Designing an antibody against RecX

The target is the regulatory protein RecX from Thiocystis, possibly just one domain of it. RecX proteins are known as regulators of the recombinase RecA.

Target sequence: MARKLAARGFVEEDIHAVLDHLVAEGFVDEARLAEHYVAERMGKGFGPLRIRGELREKGLEDDLIERSLEPLRDEWPACLADTCDRRFGAEPPVDRAEYGRRARFLEQRGFPTDSIRRVLRWPD

The binder is an antibody Fv, with heavy and light chain residues prefixed H: and L:. Residues without a prefix belong to the target, and numbering is sequential along each chain.

Starting design: VH: QVQLQQSGPELVRPGASVKISCKASGYTFDDQFMNWVKQRPGQGLEWIGWIFALFDVAKYNEKFKGKATLTVDKSSSTAFMQLSSLTSEDSAVYFCATEETNGLDYWGQGTTVTVSS VL: DIVMTQAAFSNPVTLGTSASISCRSSKSLLNRNGNTNLYWYLQRPGQSPQLLIYRASNRYSGVPDRFSGSGSGTDFALRISRVEAEDVGVYYCGQGLGPRDTFGTGTKLELK

Co-folded model of the target and the binder:
Amino acid sequence: MARKLAARGFVEEDIHAVLDHLVAEGFVDEARLAEHYVAERMGKGFGPLRIRGELREKGLEDDLIERSLEPLRDEWPACLADTCDRRFGAEPPVDRAEYGRRARFLEQRGFPTDSIRRVLRWPD
Amino acid sequence: QVQLQQSGPELVRPGASVKISCKASGYTFDDQFMNWVKQRPGQGLEWIGWIFALFDVAKYNEKFKGKATLTVDKSSSTAFMQLSSLTSEDSAVYFCATEETNGLDYWGQGTTVTVSS
Amino acid sequence: DIVMTQAAFSNPVTLGTSASISCRSSKSLLNRNGNTNLYWYLQRPGQSPQLLIYRASNRYSGVPDRFSGSGSGTDFALRISRVEAEDVGVYYCGQGLGPRDTFGTGTKLELK
């Protein structure tokens, strides 16, 4: 349902009003909402830990959230690498302070620390 | 604001081990490098190593490999250094120091370790 | 590893005059983004070291403007104009991470 409303030109900030409308009509498809949300957030460079937290905040059940994330489990490393490359480019950090800032940014984006460690290159 | 509080002085016998702590407050512990520095009486500063808490990964000055072991407890924002097989050469003040902007921005007050027979 | 070299003592100075402390590195501290990874620390008697200058020439927050750093490549200097009694102590230069010494041996500033 949210995908049909987005296709009709609704903006993300208006989703609250749209959800009120759907409740008034007696229908909410949470599985499709989660599917769209995950795809949009992943495309913006957010990792699974953050998206999980955002969906919980929206009131979705944990089982539904995990079913939304599980099909993409093999895509998160590529998402992380792409997010890192877009934000920081190909060059390694110039010093340890920059290394730490990069690590924090990726952690705040919701990527697991083991994955971040494998992607980040140590400074010379 | 940022504060590093180290554990108190230690008087130990040769051959023993000691573990000193450095509790951090006023900043995000996980994304900073915690360094340890040795200073013998009347001597200069000697870098021991650092630990990066987010990944729980440490790097050591070759001189201190096998002597010092760096660990962290992220839940308490506390870094630790264990010194093993103590000798009189290990009698020193030991500092922890954070690497936040581009140097050792904040220093603990130091922990005096005295190894006596 | 990079060796940092300092003289053990500066010439004793009179209050209100200038002092200069030198530091030499065994290789260039210039990184690829144009910054120089050279830092200056002051340790006053009985105290922990404190950061004074980062990236060769930038004063750390709260450091008086009478402290200035200069140099590039392998040769660096810390200048103190209008020396005050609180400036007495040992000055260390330092560079980034390494498994060997990352500090110079220190230069003691004394008053006449």

The site includes a loop from Glu91 to Asp95, helical stretches from Arg96 to Glu107 and Thr113 to Arg117, and Trp122 near the end of the chain. All structures and binding changes here are computed, not measured in the lab. Each trial alters the baseline, the best design up to that point.

Does the H:p.Phe55Arg/L:p.Arg32Val variant bind the target less well than the baseline? Prediction: yes, far less well. In the baseline, H:Phe55 in CDR-H2 rests against Tyr99, Ala103, Thr113, Ile116 and Arg117. L:Arg32 in CDR-L1 forms a salt bridge with Glu91, hydrogen-bonds to the Pro92 backbone and touches Pro92 and Val94. The variant has no reliable pose. Arginine would bring positive charge to a largely nonpolar patch beside Arg117, and valine cannot make the polar bonds, so either substitution could be responsible.

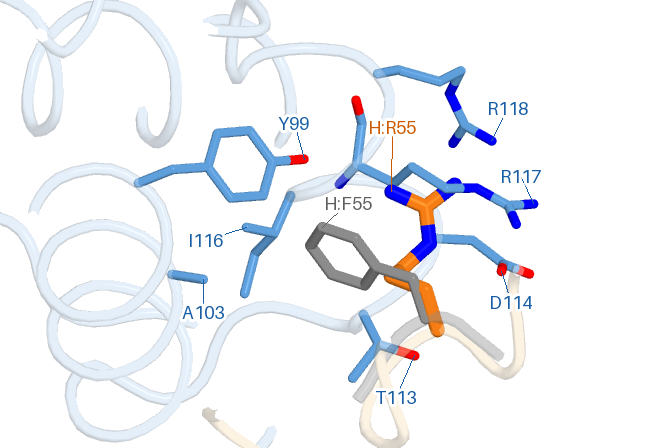
H:p.Phe55Arg overlaid on the baseline pose near Tyr99, Ala103, Ile116 and Arg117, with the old side chain gray, the new one orange and target residues blue. These views use one predicted model apiece and draw its polar contacts as dashes; the text goes by what most predictions agree on, which may be fewer bonds.

Would one anticipate weaker binding from H:p.Glu99Tyr/L:p.Asn31Val? Prediction: no, comparable binding is anticipated, and the baseline stays. H:Glu99 in CDR-H3 lies against Arg96 and forms a salt bridge with it. Tyrosine gives up the bridge but contacts both Arg96 and Ala97. In CDR-L1, valine settles against Val94, which L:Asn31 only grazes. The added packing may offset the lost charge pair.

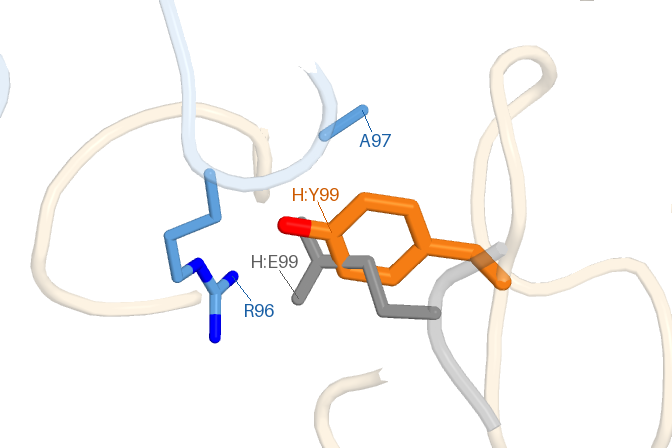
H:p.Glu99Tyr with Arg96 and Ala97.

Which word suits binding after H:p.Leu54Asn/H:p.Phe55Pro, stronger or weaker? Prediction: much weaker. H:Leu54 normally covers Ala103 and Glu107, next to the patch held by H:Phe55. The model cannot place this variant with confidence. Asparagine is more polar than leucine, while proline removes the aromatic ring and constrains the backbone, so together they plausibly undo the nonpolar tip of CDR-H2.

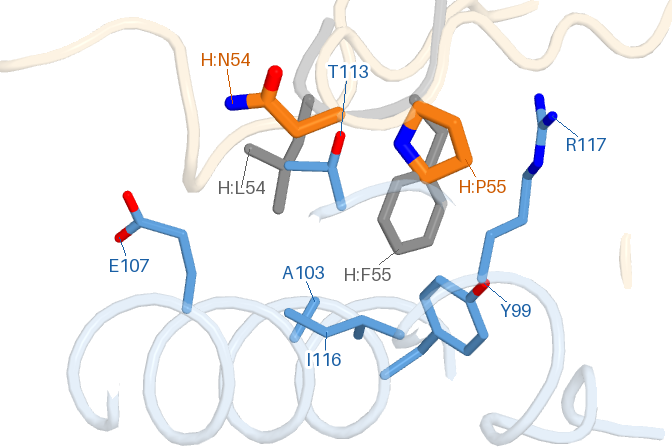
H:p.Leu54Asn/H:p.Phe55Pro overlaid on the baseline pose near Tyr99, Ala103, Glu107 and Ile116.

Does binding survive H:p.Phe33Ala/H:p.Asn102Gln/L:p.Leu97Ser intact? Prediction: no, it weakens. H:Phe33 in CDR-H1 contacts Arg96, Tyr99 and Trp122. The other two residues are marginal, with H:Asn102 brushing Asp95 and Ala97, and L:Leu97 brushing Arg96. No dependable pose emerges. Removing the ring is the likeliest cause, though it is not tested alone.

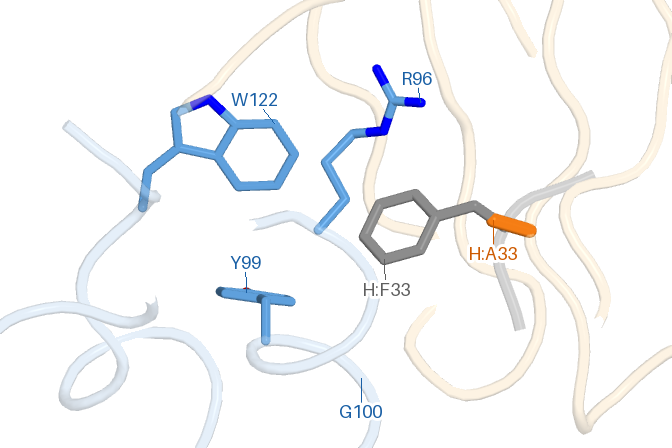
H:p.Phe33Ala with Arg96, Tyr99, Gly100 and Trp122.

Does the L:p.Asp101Ser variant bind less well than the baseline? Prediction: no, it binds better. L:Asp101 in CDR-L3 makes no lasting contact with the target, whereas serine hydrogen-bonds to Arg96. Aspartate might seem the natural partner for arginine, but the small, neutral hydroxyl apparently fits this spot better. This variant becomes the baseline.

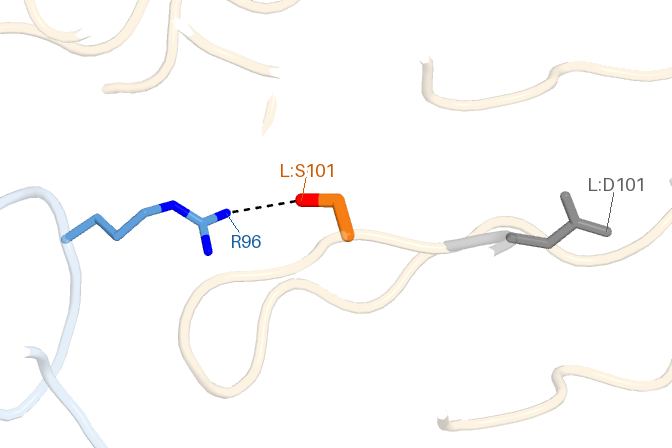
L:p.Asp101Ser with Arg96, the earlier binder overlaid on the variant's pose.

Would one anticipate weaker binding from H:p.Glu99Tyr/H:p.Glu100Phe/L:p.Arg32Val? Prediction: yes, much weaker binding is anticipated. The substitutions remove the charges that pair H:Glu99 with Arg96, and L:Arg32 with Glu91 and now Asp124. They also put a bulky ring at H:100, where glutamate only skims Ala97. The new contacts are unknown because the pose is uncertain. Tyrosine at H:99 is tolerated in an earlier trial, while L:p.Arg32Val now appears in a second large predicted loss. That casts suspicion on the valine without clearing the phenylalanine.

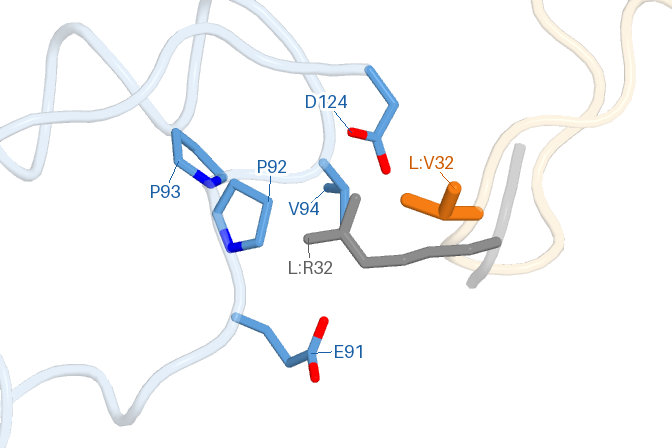
L:p.Arg32Val overlaid on the baseline pose near Glu91, Pro92, Val94 and Asp124.

Is binding stronger or weaker with H:p.Gln32Glu/H:p.Thr101Asp/L:p.Pro99Phe? Prediction: stronger. L:Pro99 in CDR-L3 offers only a backbone hydrogen bond to Arg96, but phenylalanine nestles among Pro93, Asp95, Arg96, Tyr99, Trp122 and Pro123. Neither heavy chain position has a steady contact beforehand. Now H:Glu32 in CDR-H1 forms a salt bridge with Arg104, while H:Asp101 in CDR-H3 just reaches Ala97.

Nearby, the H:Asp31 backbone bonds to Arg104, H:Asn102 bonds to the Arg96 backbone, and L:Asn31 meets Val94. H:Phe33 lets go of Tyr99, L:Asn33 leaves Val94, and L:Arg32 stops packing against Pro92. The buried ring and the new charge pair are both plausible sources of the gain, and all three substitutions carry forward.

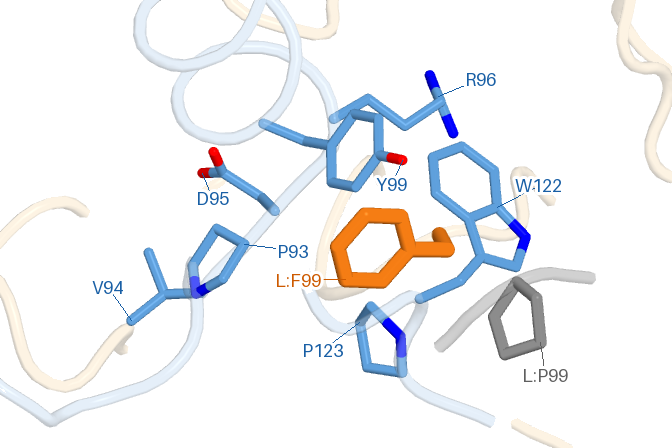
L:p.Pro99Phe with Pro93, Asp95, Arg96, Tyr99, Trp122 and Pro123.

Does binding survive H:p.Phe55Leu/H:p.Glu99Asp intact? Prediction: yes, and it improves. Leucine keeps the ring's contacts with Tyr99, Ala103, Thr113 and Ile116, and replaces packing against Arg117 with a hydrogen bond from its backbone. Aspartate preserves both the packing and the salt bridge with Arg96, and H:Asn102 now also leans on that arginine. Each substitution keeps the chemistry in a smaller side chain, which may allow a closer fit. Their contributions cannot be separated, and both join the baseline.

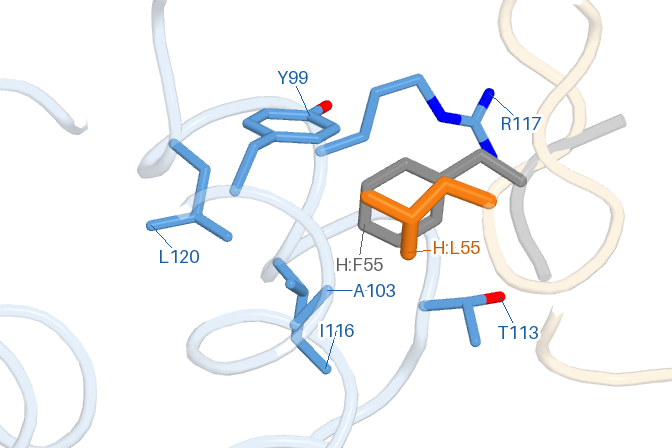
H:p.Phe55Leu with Tyr99, Ala103, Thr113, Ile116 and Arg117.

Does the L:p.Ser101Tyr variant bind less well than the baseline? Prediction: yes, less well. Like serine, tyrosine hydrogen-bonds to Arg96, and it adds packing there, while L:Phe99 picks up Val94. However, H:Asn102 loses its packing against Arg96 and its bond to that residue's backbone, and the salt bridge between H:Glu32 and Arg104 disappears. The large ring probably crowds its neighbours, so a local gain costs contacts elsewhere.

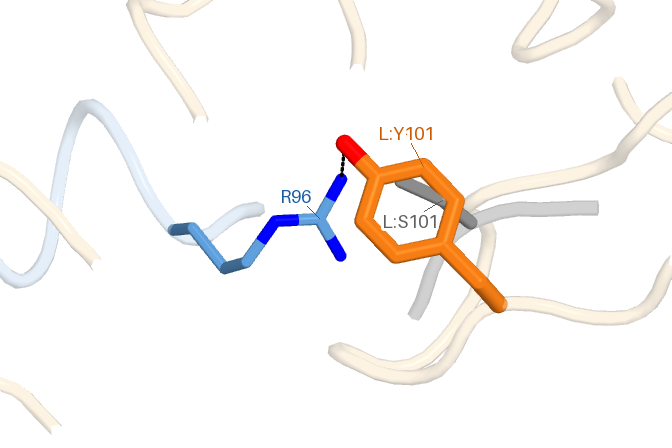
L:p.Ser101Tyr with Arg96.

Would one anticipate weaker binding from L:p.Asn31Gly? Prediction: no, about the same is anticipated, so the baseline is kept. L:Asn31 by now touches Val94 and hydrogen-bonds to Asp95, and glycine does neither. The bonds from L:Asn37 to Asp95 and from H:Asn102 to the Arg96 backbone also go, but L:Arg32 regains its salt bridge with Glu91, perhaps in compensation. With valine also tolerated earlier, L:31 looks permissive.

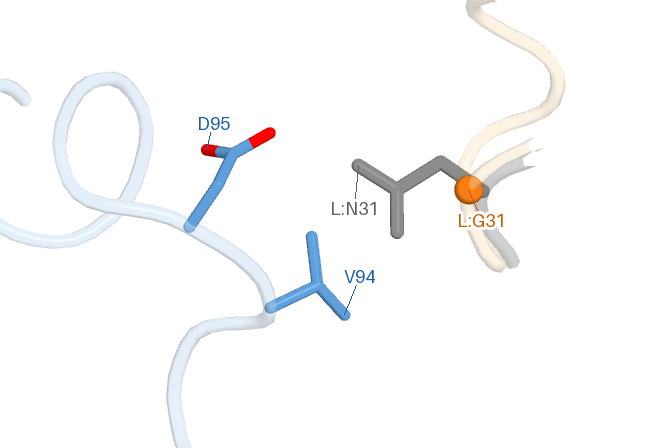
L:p.Asn31Gly with Val94 and Asp95.

Which describes binding after H:p.Leu54Tyr, stronger or weaker? Prediction: far weaker. In this baseline, H:Leu54 lies across Ala103, Arg104 and Glu107. Tyrosine keeps Ala103 and Glu107 and reaches Ile116, but leaves Arg104. H:Phe33 regains Tyr99, yet H:Leu55 loses Ala103, and the backbone bond between L:Gly98 and Arg96 breaks. H:Asp31 also ends up near Glu107, where like charges repel. The ring seems too large for this spot and may shift the whole binder.

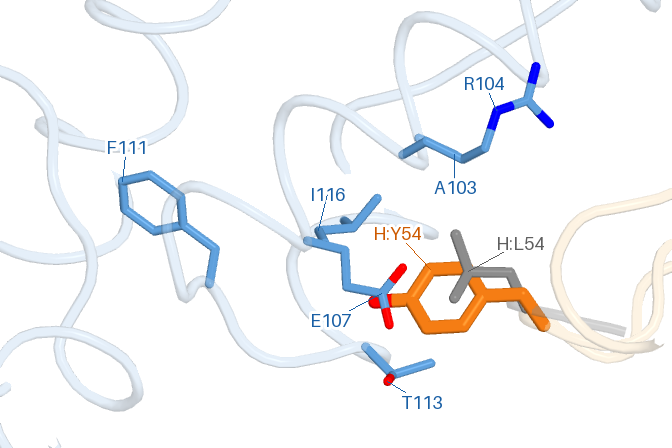
H:p.Leu54Tyr with Ala103, Arg104, Glu107 and Ile116.

Does binding survive H:p.Leu54Val intact? Prediction: no, it weakens. Valine touches only Glu107, giving up Ala103 and Arg104, and H:Asp31 no longer packs against Arg104. New contacts from H:Phe52 to Arg104 and from H:Leu55 to Arg117 apparently do not make up for this. Valine is nonpolar but seems too short, which suggests, alongside tyrosine, that H:54 is particular about size and shape.

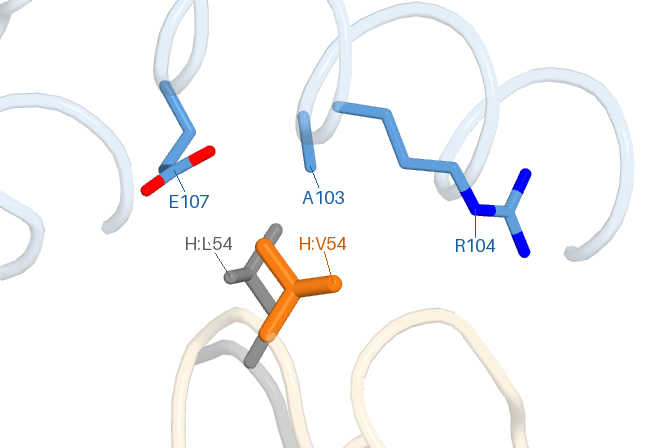
H:p.Leu54Val with Ala103, Arg104 and Glu107.

Does the H:p.Glu32Ser/H:p.Leu55Tyr/H:p.Asp99Val variant bind less well than the baseline? Prediction: yes, by a wide margin. Serine and valine cannot form the salt bridges that H:Glu32 makes with Arg104 and H:Asp99 makes with Arg96. Tyrosine brings a hydroxyl to the patch around Ile116, which accepts phenylalanine and leucine. With no trustworthy pose, the lost charges and the added polar group all remain possible causes.

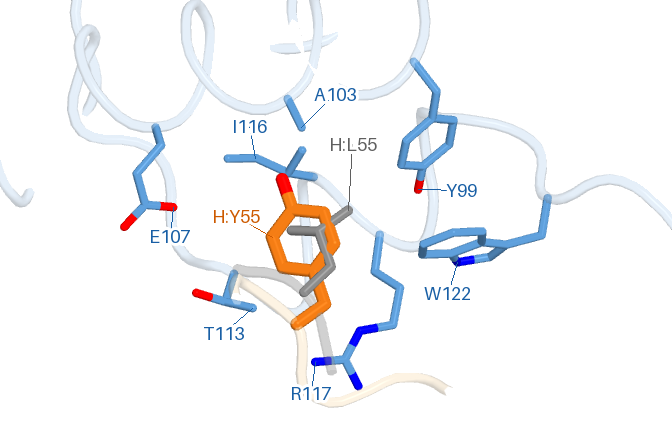
H:p.Leu55Tyr with Tyr99, Ala103, Thr113, Ile116 and Arg117.

Would one anticipate weaker binding from H:p.Phe33Thr/H:p.Leu54Phe/H:p.Leu55Lys? Prediction: yes, a large drop is anticipated. Threonine removes the ring that now rests on Arg96 and Gly100. Phenylalanine enlarges the residue lying over Ala103, Arg104 and Glu107, and lysine puts positive charge on the nonpolar patch beside Arg117. The binder's placement is again unresolved. Each substitution resembles one in an earlier weakened variant, but none can be singled out.

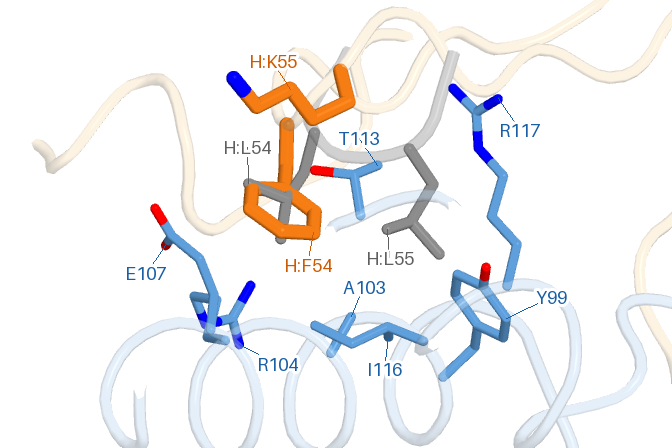
H:p.Leu54Phe/H:p.Leu55Lys with Tyr99, Ala103, Glu107, Ile116 and Arg117.

The best design overall comes from the eighth trial and carries H:p.Gln32Glu/H:p.Phe55Leu/H:p.Glu99Asp/H:p.Thr101Asp/L:p.Pro99Phe/L:p.Asp101Ser. It is predicted to bind far better than the starting design, with a confidently modelled interface.

Final design: VH: QVQLQQSGPELVRPGASVKISCKASGYTFDDEFMNWVKQRPGQGLEWIGWIFALLDVAKYNEKFKGKATLTVDKSSSTAFMQLSSLTSEDSAVYFCATDEDNGLDYWGQGTTVTVSS VL: DIVMTQAAFSNPVTLGTSASISCRSSKSLLNRNGNTNLYWYLQRPGQSPQLLIYRASNRYSGVPDRFSGSGSGTDFALRISRVEAEDVGVYYCGQGLGFRSTFGTGTKLELK

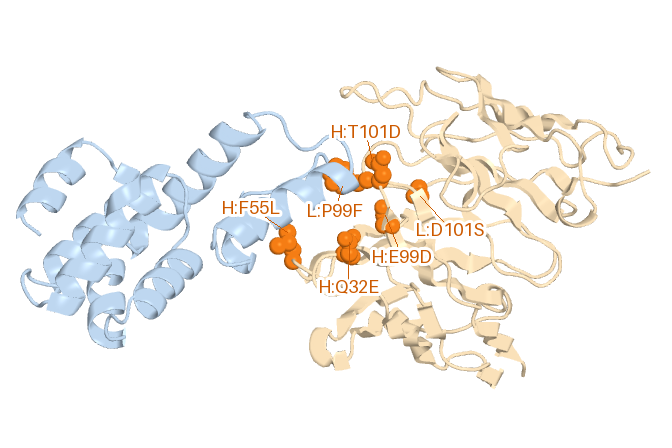
The whole final complex, with the target pale blue, the binder pale orange and side chains that differ from the start as orange spheres.

What does this target want from a binder? The predictions favor surrounding Arg96 with a small hydroxyl at L:101, aromatic rings at H:33, H:50 and L:99, and hydrogen bonds from H:Asn102 and the CDR-L3 backbone. They favor acids at H:99 and H:32, facing Arg96 and Arg104, although these arrive with other substitutions and tyrosine can be tolerated at H:99. On the helical face around Tyr99, Ala103 and Ile116, they favor nonpolar side chains, with leucines at H:54 and H:55 beside H:Phe52. At the loop from Glu91 to Asp95, L:Arg32 appears worth keeping, while L:31 can vary.

The clearest substitutions to avoid, each predicted to weaken binding by itself, are tyrosine or valine at H:54 and tyrosine at L:101. On the less direct evidence of combined substitutions, the predictions also disfavor charged, polar or proline residues at H:55, small residues at H:33 and valine at L:32.